Mutating a minibinder against a DUF1993 domain-containing protein

The target was a DUF1993 domain-containing protein, modeled with this sequence: MVEASVDVFVPYLGNLSALLDKAAAFAGDRQIDPASLLQARLAPDMFNLIRQVCEANRHAAIACALLAGRTPPVVAESDTDIAGLKARIAATIDVVQSMPREVIEASGDREVVFTFRSGATRAFHGRSMLLTFSLPQFFFHVTTAYDILRHAGVPLAKPDYLRLPR

The starting minibinder had this sequence: GELDIPYDDYEYFELLEKMKKIAKELRKKGASEKKIRKVLKKAILKYLRNLFKGQGLEKEIQKAADKILDEFMKKAKKEGILNN

All structures and binding outcomes described here were computed, not measured in experiments.

The first mutant carried N50S, in the binder's second helix, where N50 lay against target R117 and hydrogen-bonded to its backbone. When N50S was modeled, the stability of the complex was essentially unaffected. The serine still packed against R117 and hydrogen-bonded to it, so a smaller polar side chain appeared sufficient. Elsewhere, binder Y47 gained contact with target S118, while binder E11 lost its salt bridge to target R117. The mutation was not kept.

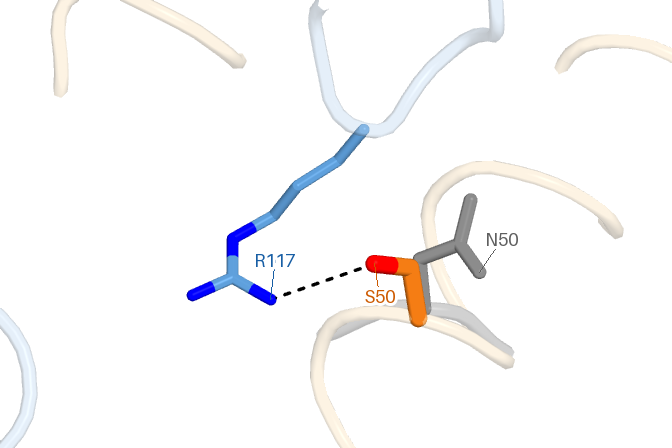
Binder mutation N50S beside target R117, with the old side chain in gray, the new one in orange and the target in blue. Dashes in these pictures mark polar contacts in a single prediction; the description keeps to bonds found in a majority of the models.

K46Y replaced a second-helix lysine that rested on target S118 and G119. With K46Y, the predicted complex seemed about as tightly bound as before. The tyrosine kept both contacts and also reached target R117, but binder E11 again lost its salt bridge to that arginine. Gain and loss may have canceled, and the starting design remained the best so far.

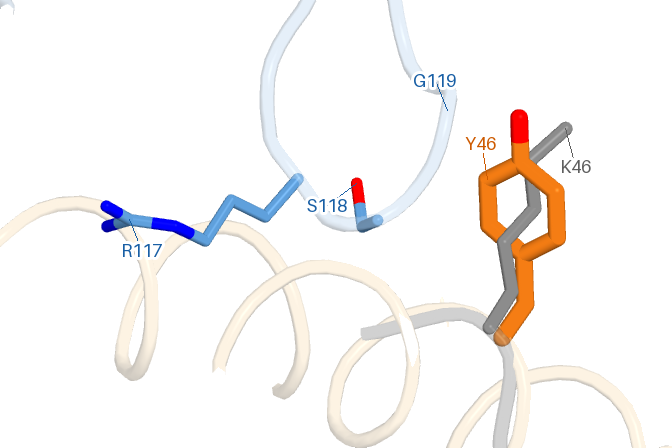
Binder mutation K46Y with target R117, S118 and G119.

K53R changed a lysine that touched target V74 from the loop after the second helix. With K53R applied, predicted binding was enhanced, and this mutant became the best design so far. The arginine also lay against V74, and binder Y47 picked up contact with target S118. Arginine keeps the positive charge while offering a broader, flatter end group, which may have packed better, though the contacts gave no clear explanation.

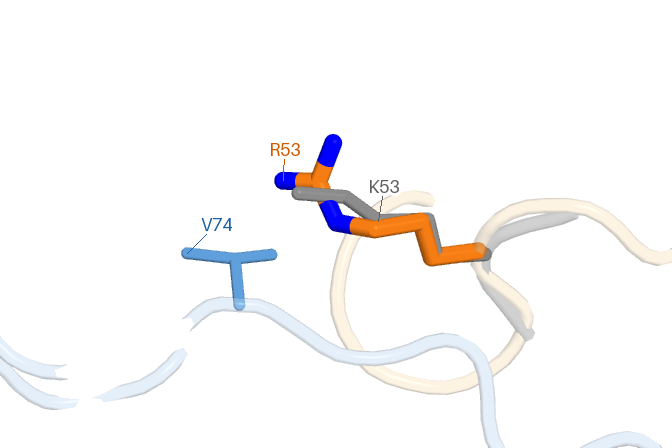
Binder mutation K53R with target V74.

The next mutant combined D8V, R53L, G54I and Q55S. Binder D8 had packed against target D45 and M46, sharing a backbone hydrogen bond with D45. Binder R53 had touched target V74, G54 had grazed target A76, and Q55 had contacted target S78 and hydrogen-bonded to the backbone of E77. Binding was expected to decrease sharply relative to the best design so far, and the set was dropped. The binder shifted on the target, and although I54 reached target S78, the hydrogen bonds from positions 8 and 55 disappeared. Disturbing two contact loops at once probably loosened the fit.

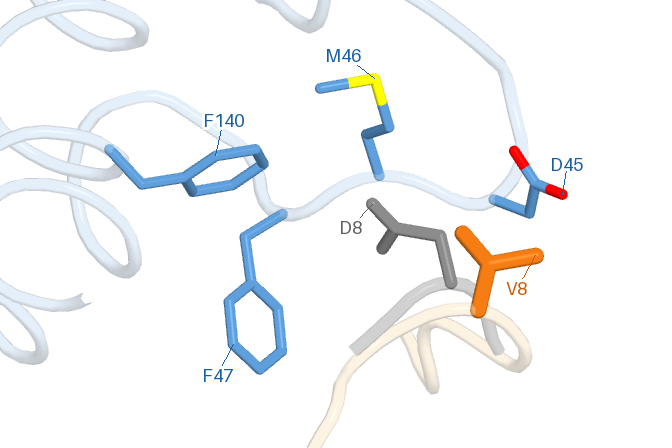
Binder mutation D8V with target D45, M46, F47 and F140.

K46A trimmed the lysine lying on target S118 and G119 to a methyl group. It was expected to leave binding roughly as it was, and was not adopted. The alanine only brushed target R117 and S118, suggesting that the lysine's packing had contributed little.

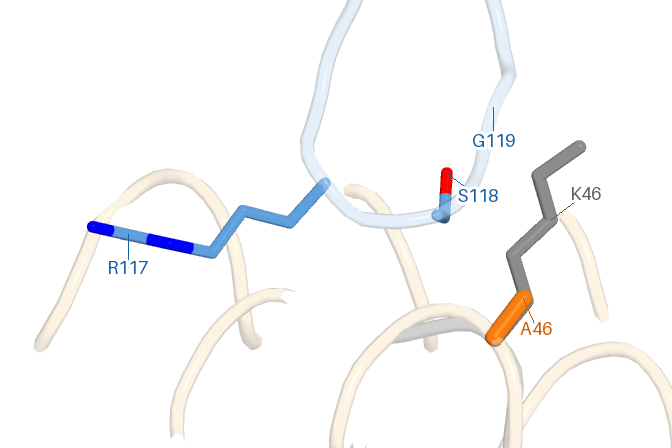
Binder mutation K46A with target R117, S118 and G119.

P6L, Y7K, K46N and Q55R came together. Binder P6 had rested on target F47, Y7 had paired its backbone with that of target D45, K46 had touched target S118 and G119, and Q55 had engaged target E77 and S78. The prediction was weaker binding, so the mutant was set aside. Binder K7 and R55 formed salt bridges with target D45 and D79, respectively, but R55 also approached the positively charged target R51. Binder L6 left target F47, D4 lost its salt bridge to target R41, and D8 lost its backbone bond to target D45. The new charge pairs apparently could not offset these costs.

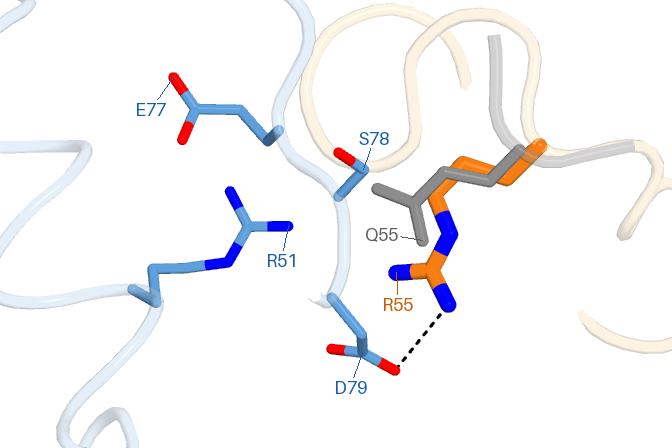
Binder mutation Q55R with target R51, E77, S78 and D79.

D4E and N50Y altered the loop aspartate paired with target R41 and the asparagine bonded to the backbone of target R117. When the pair was modeled, the complex was destabilized, and neither mutation was kept. Binder E4 preserved the salt bridge, while Y50 packed against target E77 and R117 without the hydrogen bond. Binder R53 gained a salt bridge to target E77, but binder Q55 lost its bond to that residue's backbone. The bulky ring may have disrupted this polar patch, although its effect was not separated from that of D4E.

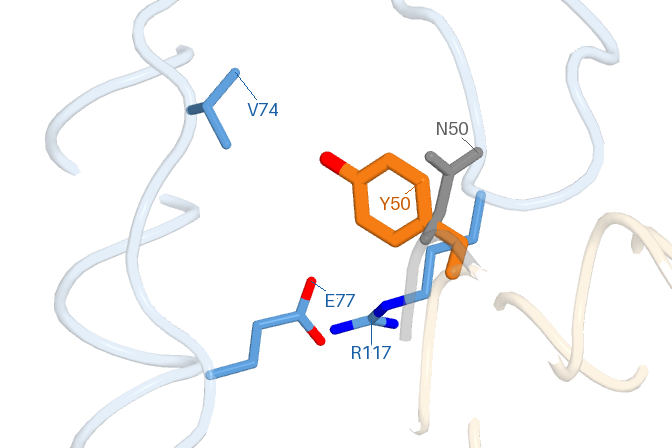
Binder mutation N50Y with target V74, E77 and R117.

N50D gave a negative charge to the same position beside target R117. With N50D, the modeled complex seemed about as tightly bound, so the asparagine stayed. The aspartate exchanged the hydrogen bond to the arginine's backbone for a salt bridge, apparently an even trade. Charged groups pay to shed water, so a new salt bridge need not bring a net gain.

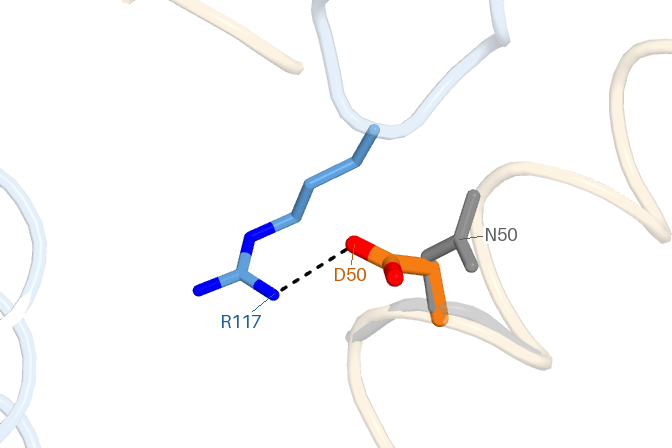
Binder mutation N50D with target R117.

L51I changed a second-helix leucine that packed against target F47, R51 and R117 and hydrogen-bonded to R51 through its backbone. With L51I applied, predicted binding was greatly reduced, and the leucine was retained. The isoleucine touched only R117, and binder Y47 lost contact with target S118. Isoleucine matches leucine in size but branches closer to the backbone, so this site probably depended on shape as well as hydrophobicity.

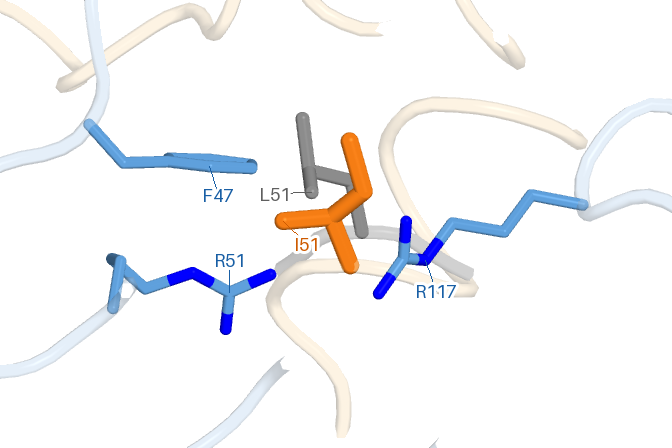
Binder mutation L51I with target F47, R51 and R117.

Y47I, one helical turn away, removed a ring that lay against target R117 and S118. Binding was expected to fall far below that of the best design so far, and the mutant was discarded. It could not be placed reliably on the target, leaving no new contacts to interpret. The broad tyrosine ring may have helped seat the helix against the target's loop.

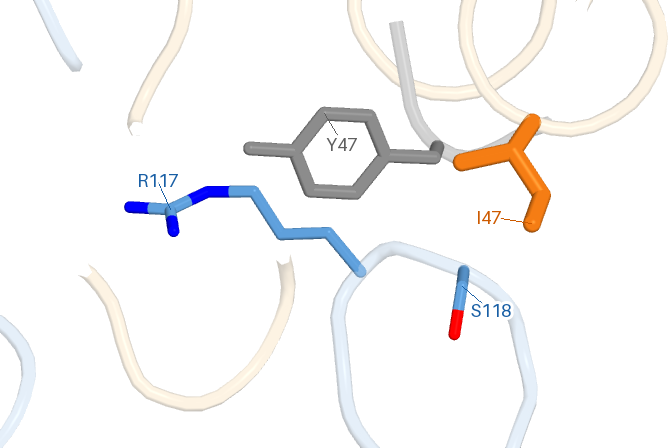
Binder mutation Y47I with target R117 and S118.

Another mutant combined D8Q, D9N, K18D and Q55Y. Binder D8 had engaged target D45 and M46, D9 had touched target F47 near the like-charged E55, and K18 and Q55 had hydrogen-bonded to the target backbone at S118 and E77, respectively. The combination was expected to weaken binding severely and was not kept. Binder N9 removed a likely repulsion and Y55 spread across target E77, S78 and D79, but Q8 lost both the backbone bond to target D45 and the contact with M46, and D18 lost the bond to target S118. These losses may have outweighed the added packing.

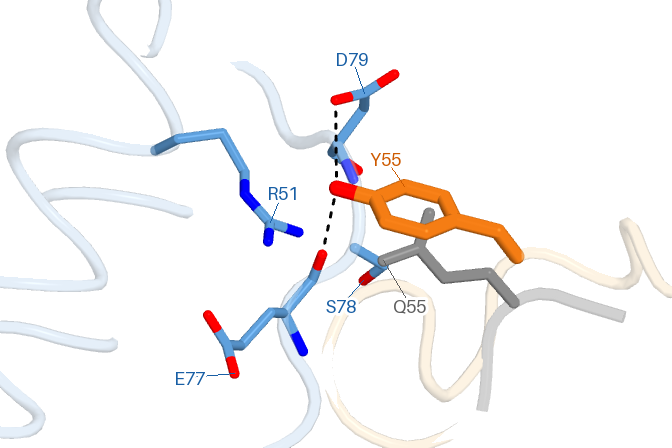
Binder mutation Q55Y with target R51, E77, S78 and D79.

Y47G and R53V shortened the tyrosine on target R117 and S118 and the arginine on target V74. When they were modeled, the complex was strongly destabilized, and both were rejected. Each new residue made only glancing contact with the target. Lost packing, together with glycine's tendency to loosen helices, was a plausible cause and agreed with the Y47I result.

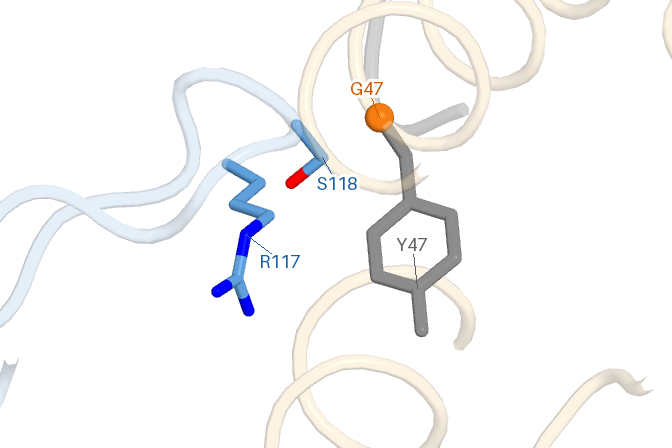
Binder mutation Y47G with target R117 and S118.

E14V was paired with F52A. In the first helix, binder E14 had packed against target F116 and hydrogen-bonded to S118, whereas binder F52 had only skimmed target R51. With both mutations, the predicted complex seemed far more loosely bound, and neither was carried forward. The valine kept the packing but lost the hydrogen bond, and binder D8 moved from target D45 toward F47 and Q52. The missing bond may have mattered, or the phenylalanine may have supported the binder's own fold.

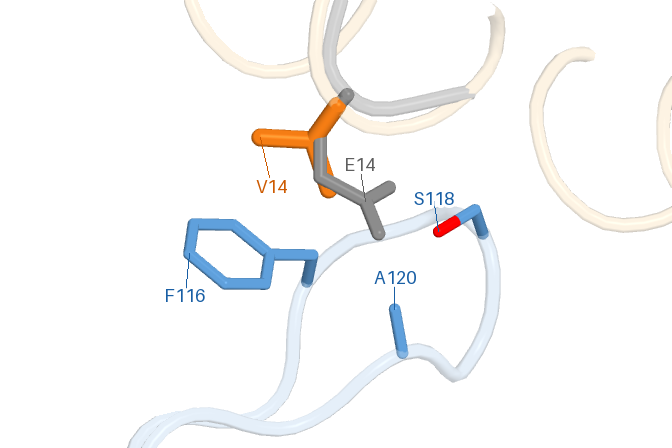
Binder mutation E14V with target F116, S118 and A120.

L15Y, L51M, R53E and G54D were tried as a group. Binder L15 had touched target S118, L51 had sat against target F47, R51 and R117, R53 had met target V74, and G54 had grazed target A76. With these applied, predicted binding was much reduced, and the group was dropped. No dependable bound arrangement emerged, so the cause was uncertain. Reshaping position 51 and placing two acids near target E77 were both possible contributors.

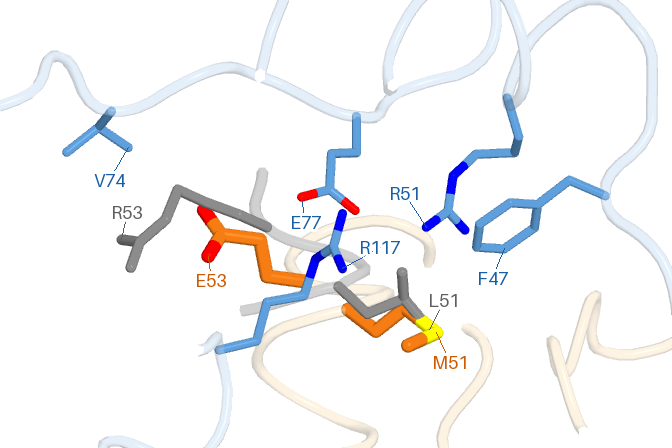
Binder mutations L51M and R53E with target F47, R51, V74, E77 and R117.

E11D was combined with N50S. Binder E11, in the first helix, had formed a salt bridge with target R58, touched F116 and sat near E55. Like binder N50, it had hydrogen-bonded to the backbone of target R117. Binding was expected to increase, and both mutations joined K53R in the best design so far. Binder D11 kept those contacts and added packing against target R117, S50 hydrogen-bonded to the same arginine, and binder R53 gained a backbone bond with target E77. The shorter side chains may have allowed a closer fit. N50S alone had been neutral in the starting design, which suggested a role for E11D or for the combination.

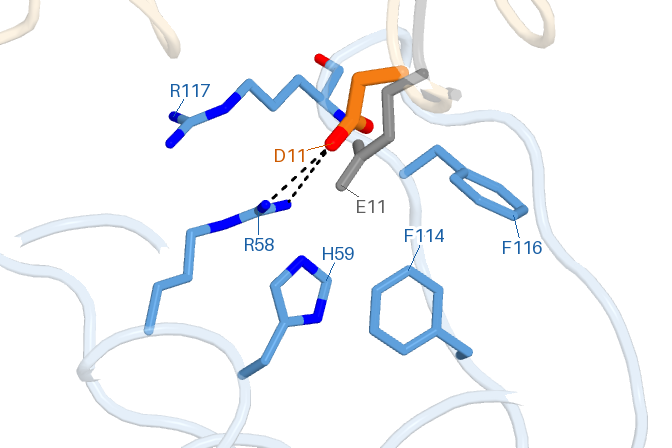
Binder mutation E11D with target R58, H59, F114, F116 and R117.

Y7K, L16Q, K18Y and L40V followed. Binder Y7 had packed against target D45 and shared a backbone bond with it, K18 had touched target A120 and bonded to the backbone of S118, and neither leucine had made lasting contact with the target. The prediction was improved binding, and all four entered the best design so far. Binder K7 kept the backbone bond, and Y18 rested on target A120. Binder E14 regained a hydrogen bond to target S118, and Y47 gained a backbone bond with target R117, while binder D11, L15 and K46 each lost some packing. The helices may have settled more favorably around the target's loop, but no single mutation could be credited.

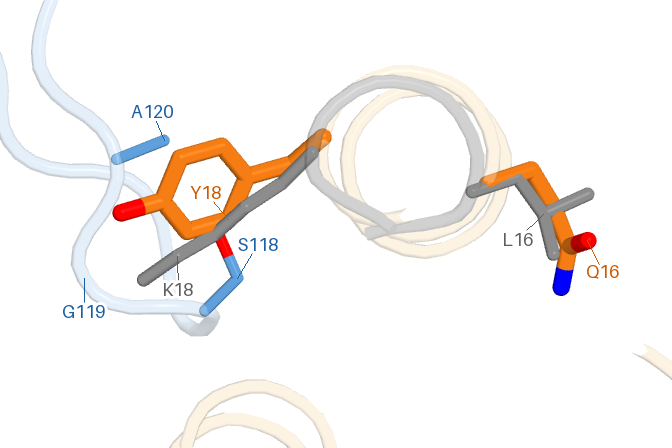
Binder mutations K18Y and L16Q with target S118, G119 and A120.

Y18H put a smaller ring in place of the tyrosine on target A120. When it was modeled, the complex was largely unaffected, and the tyrosine stayed. The histidine also packed against A120, suggesting that either ring could cover this small side chain.

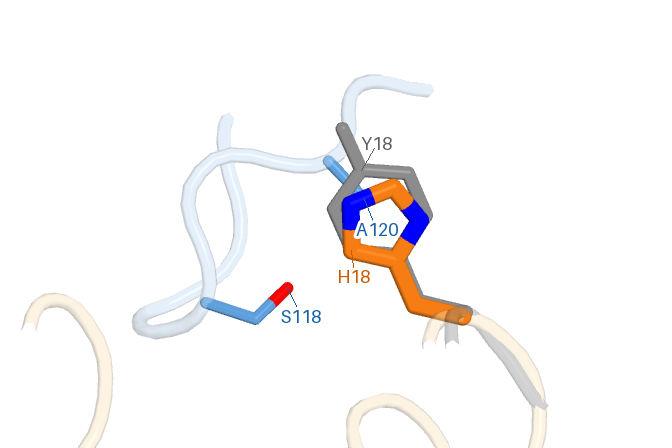
Binder mutation Y18H with target S118 and A120.

D11W replaced the aspartate that paired with target R58 and both touched R117 and bonded to its backbone. With D11W, the modeled complex seemed much more loosely bound, so the aspartate remained. The tryptophan contacted target F47, E55, H59, F114, F116 and R117 and hydrogen-bonded to E55, but it gave up the salt bridge and the bond to the R117 backbone. Binder Y47 also lost target S118, and binder R53 lost its backbone bond with target E77. The large ring probably displaced polar interactions worth more than the surface it covered.

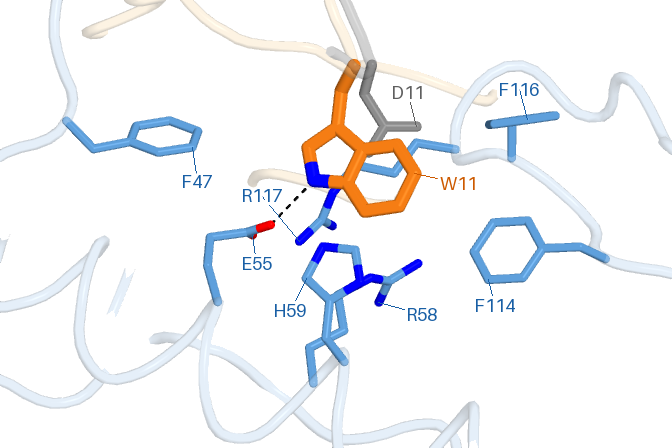
Binder mutation D11W with target F47, E55, R58, H59, F114, F116 and R117.

The best design overall carried Y7K, E11D, L16Q, K18Y, L40V, N50S and K53R. It had a confidently modeled interface and was predicted to bind far better than the starting design. Its sequence was: GELDIPKDDYDYFELQEYMKKIAKELRKKGASEKKIRKVVKKAILKYLRSLFRGQGLEKEIQKAADKILDEFMKKAKKEGILNN

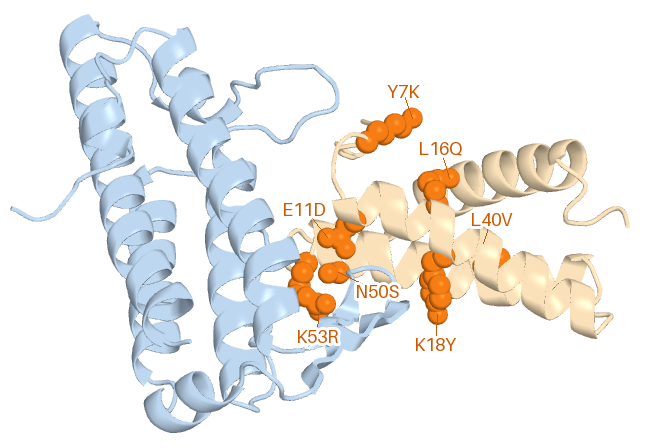
The whole final complex, with the target in pale blue, the binder in pale orange and the side chains that differ from the start as orange spheres.

The predictions favored a binder whose two helices gripped the target from F116 to A120, especially at R117. On the binder's second helix, that meant tyrosine at 47 and leucine at 51, the latter also reaching target F47. A small polar residue suited position 50, while position 46 tolerated lysine, tyrosine or alanine. On the first helix, the favored design had a short acid at 11 facing target R58, a glutamate at 14 bonding to target S118, and a ring at 18 over target A120. Binder Y10 lay on target F116 and F133 but was never varied.

In the binder's loops, the predictions favored arginine at 53 beside target V74, and the better designs retained an acid at 4 for target R41, proline at 6 on target F47, backbone bonds from 7 and 8 to target D45, and glutamine at 55 on target E77. They argued against isoleucine at 47 or 51, a bulky ring at 11, and combinations that gained packing or salt bridges at the expense of hydrogen bonds to the target's backbone.